The antibody Fv covered a largely helical surface of large ribosomal subunit protein uL22, where acidic side chains lay among exposed hydrophobic ones.

Target sequence: MEVTAKMRFTGISARKARLVVNEVRGMHALEAVDMLRHMPQRAAGVLAGTITSALHNASENLGLDQDDMYIKAVYADQAPMRRWRRFAGRGRFKPWRRRSSHITVVLDEVDAADDWLEEGI

Starting Fv: VH: QVQLQQSGPEVVKPGASVKMSCKASGYTFTRYFMHWVRQKPGQGLDWIGYILVGKGNTDYDEKFKGKATLTSDTSTSTAYMELSSLRSEDTAVYYCARLYYPYSRRPIFAYWGQGTLVTVSS VL: DIVMTQSPDSLAVSLGERVTMNCKSSQSLAKGFLGVLRLAWYQQKPGQSPKLLIYWGYVLASGVPDRFSGSGSGTDFTLTISSVQAEDVAVYYCQQTLSGATFGGGTKLEIK

The predicted pose of the binder on its target:
């Protein structure tokens, strides 16, 4: 059974977020959270929180055991550019440009993963 | 509390085989890889290999391929290692060890058995 | 294969002294991001099984006193005991966790 969590508008560029995201793809979810909590990058903290939310949804909403969950998919998407503050404050249109990302985590049960053992390290 | 209880010491002659056990308790046996490590007298630690006890997948360090065979019995929560064609240089303590995290391939050995001494002498 | 080399082979120190021992890997154990290392440290007291001290290069295992610390970079790693106690008499092993498991040859710590 798949469980998804998403963190929108992280304040982290998709490029920076992907460096952290790629370190945990395919990992056991609880191991990944613990590892990320020992990493200094801001994206690591955000990702650890996102995975933790998915794990709580798995256990509280679906009755799944968190010990059986692994990271089936994880990715960062570039967030849309936000302009609303420039319209409110200037009287003319001026783009406000800060790169941001959305982080998505999909957990699944290890027993449901046909290719778990092929992923390796 | 996690416990790994290994079988008692063995004294065997060259050319014999030995099968030792590692009985696990205090955790869900099938969620963890079981690893085996050799320590020759007065020497360091050599990784032998692992078994994913629920699924039966195994892998071995190259120097133990053909020497060691890893199996398990989930009904008794017991892992086994068989060593074949024993020679005097196989005299060592053999440990089972469990990893820190379930389903992890990163061999961080958090829990160790007490070791099984195998003595190969004529 | 990843080769792990420890130094010195042995050392003897007085109680309360700061001790540093070294481990070197033939390949980088900082694969990917900086932040964690694929390296663990173990303590083996005479007649006992090894005990996990440190994992991911820096993280103390549960129940390990904070006088122990790990540090290092891609191929060079250090275990430090800030103030050696009598119960620290042991052999200390480093171990890579990147590909299989390879242990260093160990460093024996004795009290003068």
């Amino acid at each position: 059974m798949e469980v998804t969590a998403k963190m929108r508008f992280t304040g982290i560029s998709a490029r920076k977020a992907r460096l952290v995201v790629n370190e945990v793809r395919g990992m056991h979810a609880l191991e990944a959270v613990d590892m990320l909590r020992h990493m200094p990058q801001r994206a690591a903290g955000v990702l650890a929180g996102t995975i933790t939310s998915a794990l709580h949804n798995a256990s509280e909403n679906l009755g799944l055991d968190q010990d059986d969950m692994y990271i089936k998919a994880v990715y960062a998407d570039q967030a849309p550019m936000r302009r609303w503050r420039r319209f409110a404050g200037r009287g003319r249109f001026k783009p406000w440009r800060r790169r941001s990302s959305h982080i998505t985590v999909v957990l699944d049960e290890v027993d449901a993963a046909d290719d778990w053992l092929e992923e390796g390290i | 509390q996690v416990q790994l209880q290994q079988s008692g010491p063995e004294v065997v002659k060259p050319g014999a085989s030995v099968k030792m056990s590692c009985k696990a308790s205090g955790y869900t046996f099938t969620r963890y890889f079981m690893h085996w490590v050799r320590q020759k007298p007065g020497q360091g630690l050599d990784w032998i290999g692992y078994i994913l006890v629920g699924k039966g997948n195994t892998d071995y360090d190259e120097k133990f391929k053909g020497k060691a065979t890893l199996t398990s019995d989930t009904s008794t929560s017991t892992a086994y290692m068989e060593l074949s064609s024993l020679r005097s240089e196989d005299t060592a303590v053999y440990y089972c060890a469990r990893l820190y995290y379930p389903y992890s391939r990163r061999p961080i050995f958090a829990y160790w058995g007490q070791g099984t001494l195998v003595t190969v002498s004529s | 294969d990843i080769v792990m080399t420890q130094s010195p082979d042995s050392l003897a120190v007085s109680l309360g002294e700061r001790v540093t021992m070294n481990c070197k890997s033939s390949q980088s154990l900082a694969k990917g991001f900086l932040g964690v290392l694929r390296l663990a440290w173990y303590q083996q007291k005479p007649g006992q099984s090894p005990k996990l001290l440190i994992y991911w290069g820096y993280v103390l295992a549960s129940g390990v006193p904070d006088r122990f610390s790990g540090s290092g970079s891609g191929t060079d790693f250090t275990l430090t005991i800030s103030s050696v106690q009598a119960e620290d008499v042991a052999v200390y092993y480093c171990q890579q966790t990147l590909s299989g498991a390879t242990f260093g040859g160990g460093t024996k710590l004795e009290i003068k």

All structures were computed, and every effect reflects a prediction model's score for the interface rather than a measurement. Binder residues carry the prefix H: (heavy) or L: (light), target residues carry none, and numbering is sequential along each chain. Each trial was compared with the parent sequence, the best design up to that point.

## Trial 1

H:R31Y/H:Y101H/H:S104R/L:F33V was predicted to destabilize the complex severely, leaving no reliable binding mode. H:R31 had formed salt bridges with D65, D67 and D68, H:Y101 and H:S104 had hydrogen-bonded to D34 and E31, respectively, and L:F33 had rested on Q41. Disrupting several polar anchors may have been responsible, but no mutation could be singled out.

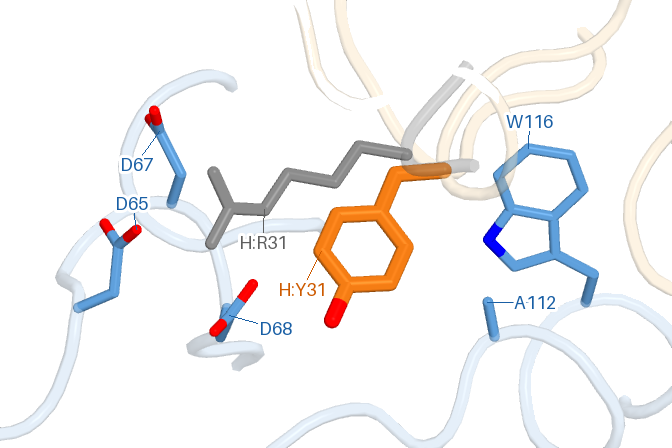
H:R31Y near D65, D67 and D68, with the old side chain gray, the new one orange and target residues blue. Throughout, dashed lines are the polar contacts of just the one model drawn; the text follows the consensus of the predictions, so the two can differ.

## Trial 2

H:S104F, in CDR-H3, was predicted to bind worse. The serine's hydrogen bond to E31 gave way to phenylalanine packing against L117 and G120, which apparently did not compensate for the polar contact.

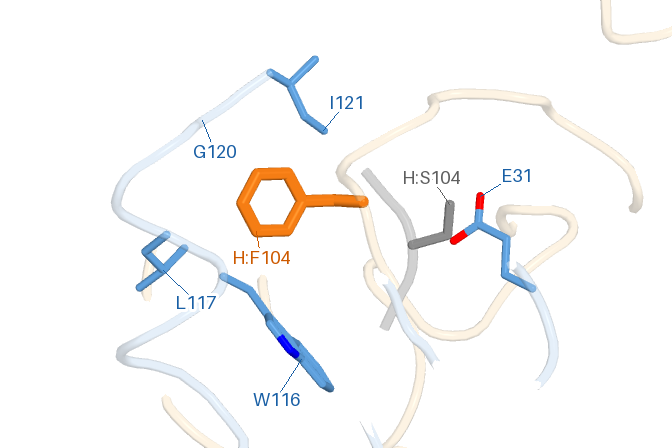
H:S104F with E31, L117 and G120.

## Trial 3

The neighbouring mutation H:Y103S was inferior by the score. Tyrosine had lain against H28, V110 and W116, whereas serine found no lasting partner. In this background, aromatic packing seemed to be lost without adequate replacement.

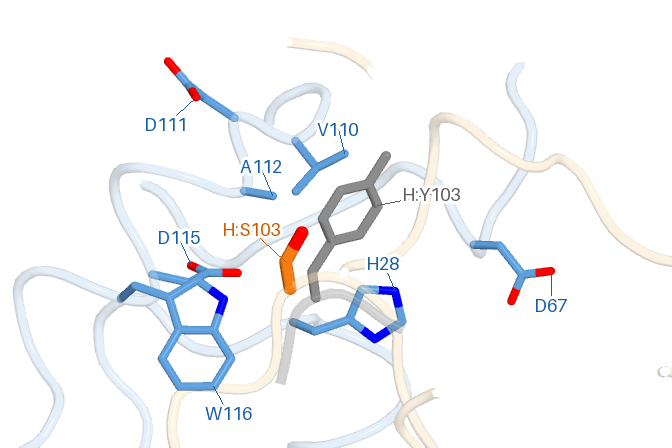
H:Y103S with H28, V110 and W116.

## Trial 4

H:Y101R/L:F33W/L:L34F/L:V36A was predicted to be strongly deleterious, and the Fv could not be placed with confidence. The contacts at stake included those of H:Y101 with E31 and D34, and of L:V36 with M35 and H38, although their separate contributions were unresolved.

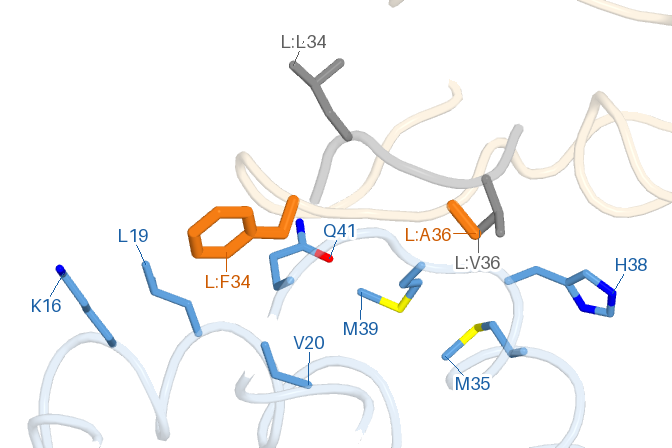
L:L34F/L:V36A near M35, H38, M39 and Q41.

## Trial 5

In CDR-L1, L:F33K was predicted to be neutral. Ring packing against Q41 was exchanged for a hydrogen bond from the lysine's backbone to the same residue, suggesting that the ring was dispensable.

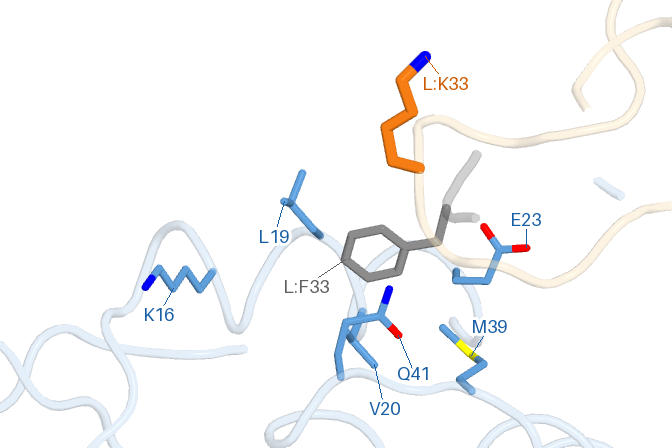
L:F33K with E23, M39 and Q41.

## Trial 6

H:N57V was predicted to bind about as well as the parent sequence. This CDR-H2 asparagine had leaned on L117, which valine only grazed, so the contact probably contributed little.

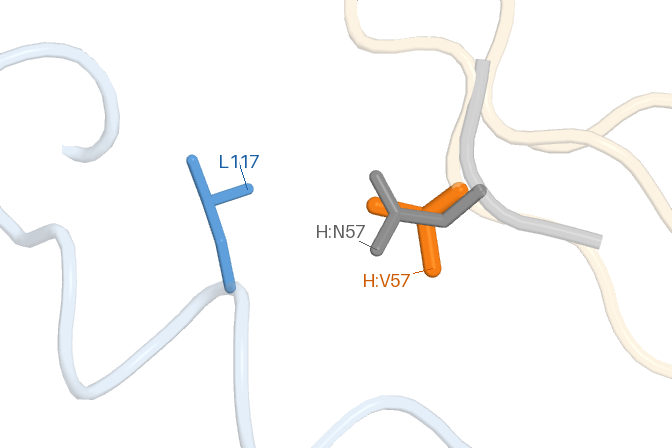
H:N57V beside L117.

## Trial 7

H:F29K/H:Y103S/H:R106S/L:K31R was predicted to stabilize the complex and replaced the starting design as the parent sequence. In CDR-H1, where H:F29 had lacked a stable contact, H:K29 formed salt bridges with D65, D67 and D68, while H:R31 exchanged D65 and D67 for D111. H:S103 gave up the tyrosine's packing but now hydrogen-bonded to D67 and D68. H:S106 traded arginine's contact with M27 for a hydrogen bond to E31, and L:R31, unlike the loosely engaged lysine, lay against E23 and bonded to the R25 backbone.

Positive charges and hydroxyls both complement carboxylates, which plausibly explained the gain, although no mutation was isolated. The contrast with trial 3 suggested that the value of H:Y103S depended on its surroundings.

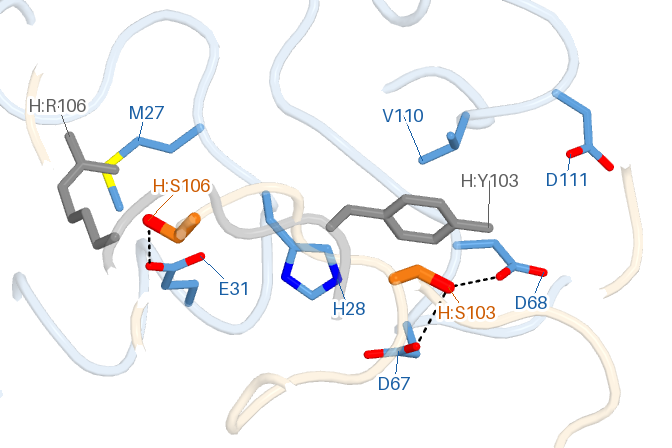
H:Y103S/H:R106S with M27, E31, D67 and D68.

## Trial 8

H:S106Y was predicted to be deleterious. Tyrosine lost the hydrogen bond to E31 and merely brushed M27 and E31, while H:S103 lost much of its hold on D67. The larger residue may have displaced the loop.

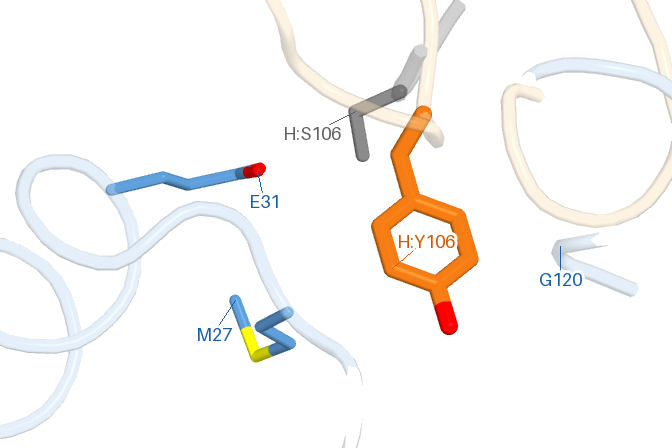
H:S106Y with M27 and E31.

## Trial 9

By the score, H:Y50L in CDR-H2 was equivalent to the parent sequence. Leucine still met I121 but lost the tyrosine's contact with G120 and its hydrogen bond to the L117 backbone, neither of which appeared essential.

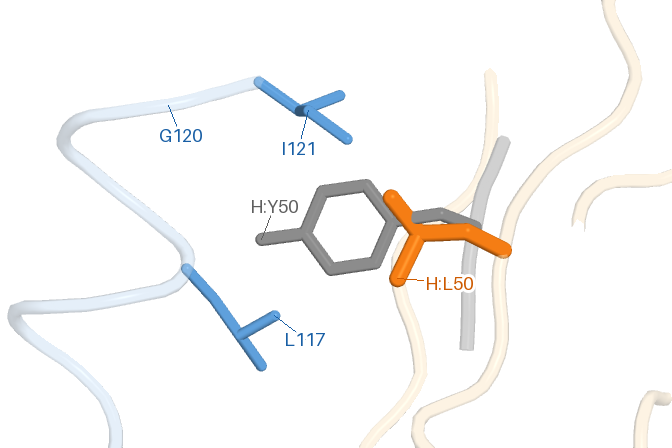
H:Y50L with L117, G120 and I121.

## Trial 10

A neutral effect was predicted for L:G100L in CDR-L3. Glycine had scarcely reached I121, and leucine made no persistent contact, so its added hydrophobic surface apparently went unused.

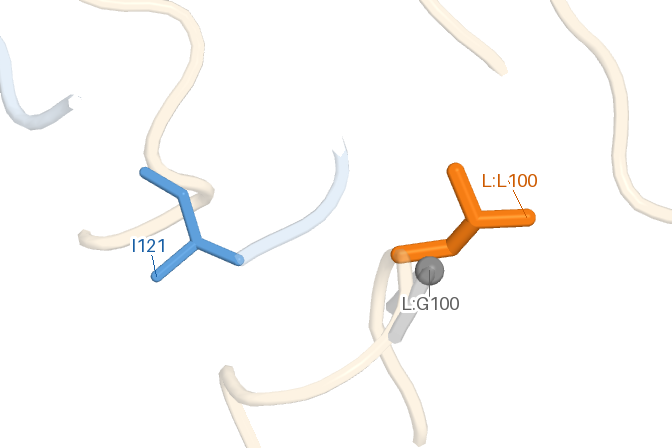
L:G100L near I121.

## Trial 11

H:I108F was predicted to destabilize the complex. Both side chains only skimmed E31, so direct contacts did not explain the result. This CDR-H3 mutation may have acted indirectly, since H:R31 lost its salt bridge to D68 and L:R38 its hydrogen bond to the E23 backbone.

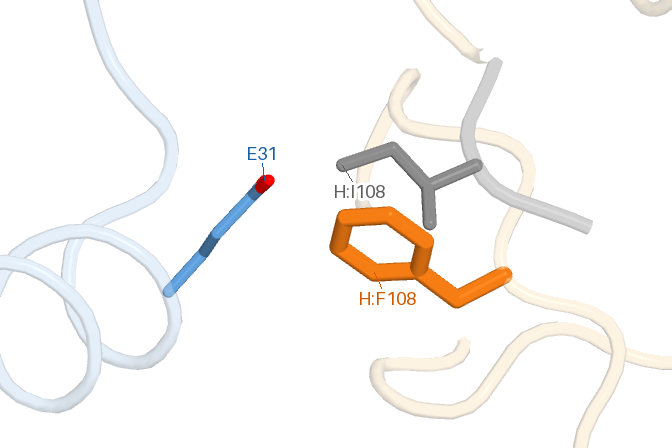
H:I108F beside E31.

## Trial 12

H:F33G/L:L34F/L:Y58S/L:A101V was predicted to leave binding about unchanged, although the Fv shifted. Packing of H:F33 against L117 disappeared, as did the bond from L:Y58 to the H38 backbone. L:F34 covered the same patch as leucine (L19, V20, E23, M39 and Q41), and L:V101, like alanine, had no steady partner. New contacts elsewhere may have offset the losses.

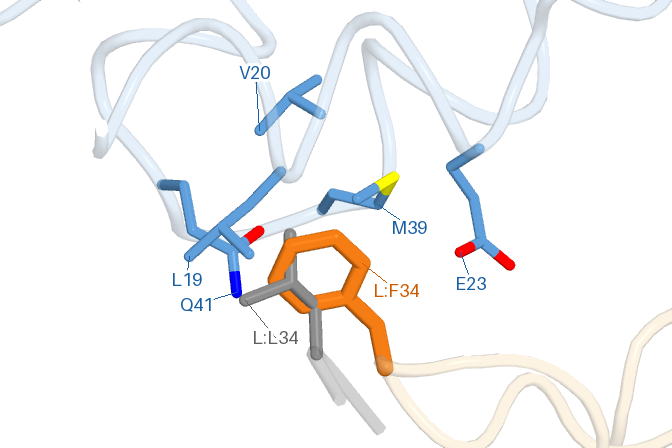
L:L34F with L19, V20, E23, M39 and Q41.

## Trial 13

H:I108T/L:R31Y/L:G32I/L:F33L was inferior to the parent sequence by the score. Hydrogen bonds from L:R31 to the R25 backbone and from the L:G32 backbone to E23 were lost, although L:Y31 and L:L33 both engaged E23. The Fv also moved, and H:R31 lost its salt bridges to D68 and D111, so the cost may have extended well beyond CDR-L1.

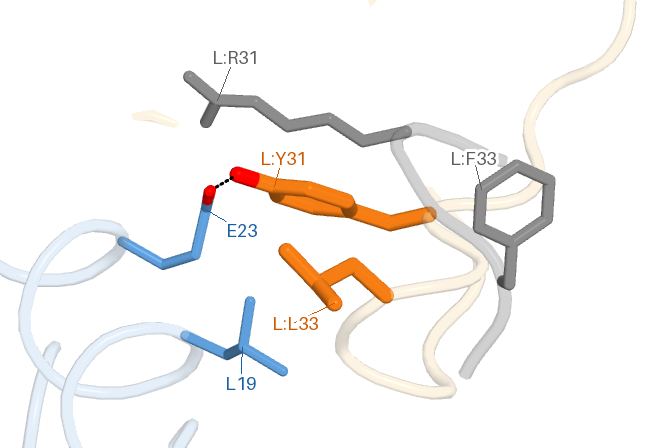
L:R31Y/L:F33L near L19 and E23, with the old binder superimposed on the new pose.

## Trial 14

Together, H:Y101F/H:S103L/L:R31K/L:Y58S were predicted to be neutral. H:F101 lost the hydrogen bond to D34 but kept its ring against L30, E31 and D34, and H:L103 replaced hydrogen bonds with packing against D68 and V110. The light-chain bonds to the R25 and H38 backbones also vanished. Packing could apparently stand in for some polar contacts.

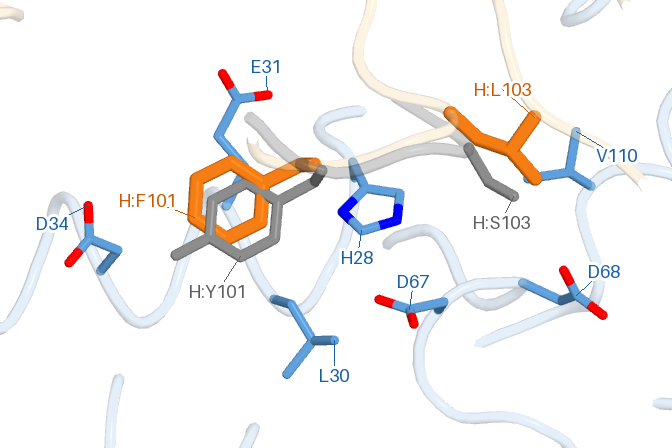
H:Y101F/H:S103L with L30, E31, D34, D68 and V110.

## Trial 15

L:L34G was predicted to bind better and was carried into the parent sequence. Leucine's packing against L19, V20, E23, M39 and Q41 was lost, but glycine kept the backbone hydrogen bond to E23 and added another to Q41. Farther away, H:F33 reached V110, and H:K55 engaged D111 and L117. Removing the side chain may have let the CDR-L1 backbone, and with it the Fv, settle more favourably.

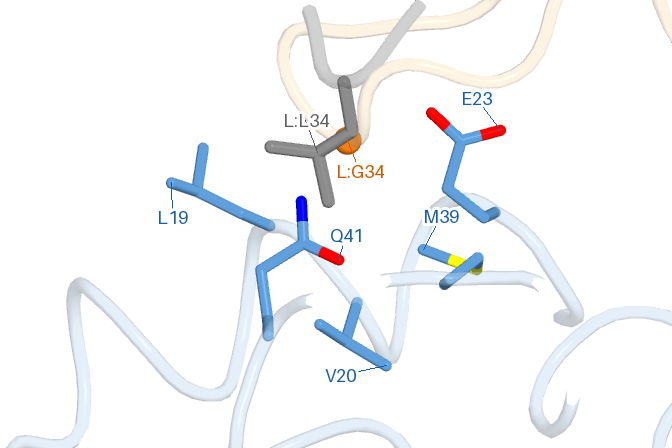
L:L34G with L19, V20, E23, M39 and Q41.

## Trial 16

H:Y101F/H:P102F/H:S104E/L:V59I was predicted to bind far worse, and no dependable arrangement emerged. H:P102 had rested on D67, L:V59 on H38, and H:S104 had hydrogen-bonded to E31. Because H:Y101F had been tolerated in trial 14, repulsion between H:E104 and E31 or loss of the proline's rigidity seemed likelier causes, though neither was tested alone.

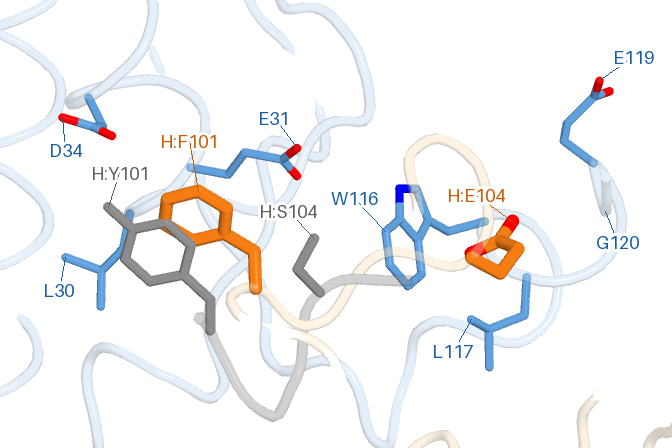
H:Y101F/H:S104E near E31, D34 and E119.

## The resulting interface

The best design came from trial 15. It carried H:F29K/H:Y103S/H:R106S/L:K31R/L:L34G, had a confidently modelled interface and was far superior to the start by the score.

Final Fv: VH: QVQLQQSGPEVVKPGASVKMSCKASGYTKTRYFMHWVRQKPGQGLDWIGYILVGKGNTDYDEKFKGKATLTSDTSTSTAYMELSSLRSEDTAVYYCARLYYPSSRSPIFAYWGQGTLVTVSS VL: DIVMTQSPDSLAVSLGERVTMNCKSSQSLARGFGGVLRLAWYQQKPGQSPKLLIYWGYVLASGVPDRFSGSGSGTDFTLTISSVQAEDVAVYYCQQTLSGATFGGGTKLEIK

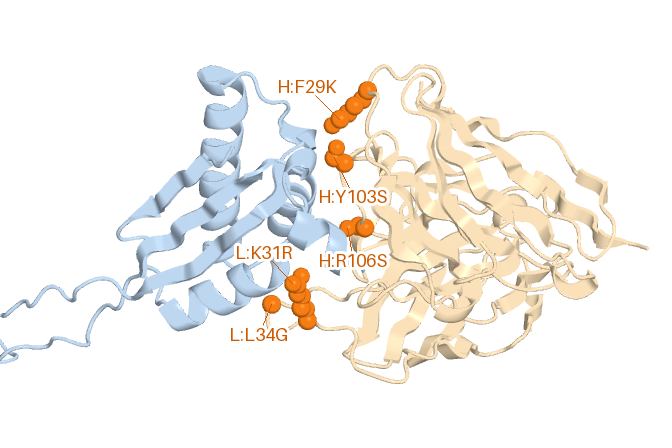
The whole final complex, with the target pale blue, the binder pale orange and side chains that differ from the start as orange spheres.

The predictions favoured a binder that complemented the target's carboxylates: basic side chains at H:29 for D65, D67 and D68, at H:31 for D111 and at L:38 for E23, with small hydrogen-bond donors at H:104 and H:106 for E31. Serine suited H:103 once it could reach D67 and D68. Aromatic rings at H:101 and L:56 covered the helix around E31 and D34, while glycine was preferred at L:34, where the backbone bonded to E23 and Q41. H:50, H:57, L:33 and L:100 each tolerated the single substitution tried.

The predictions disfavoured large aromatics at H:104, H:106 and H:108. More tentatively, they also argued against an acidic residue facing E31, and against changing H:Y101 along with several other contact residues, a feature of every severe loss, though one such combination was neutral.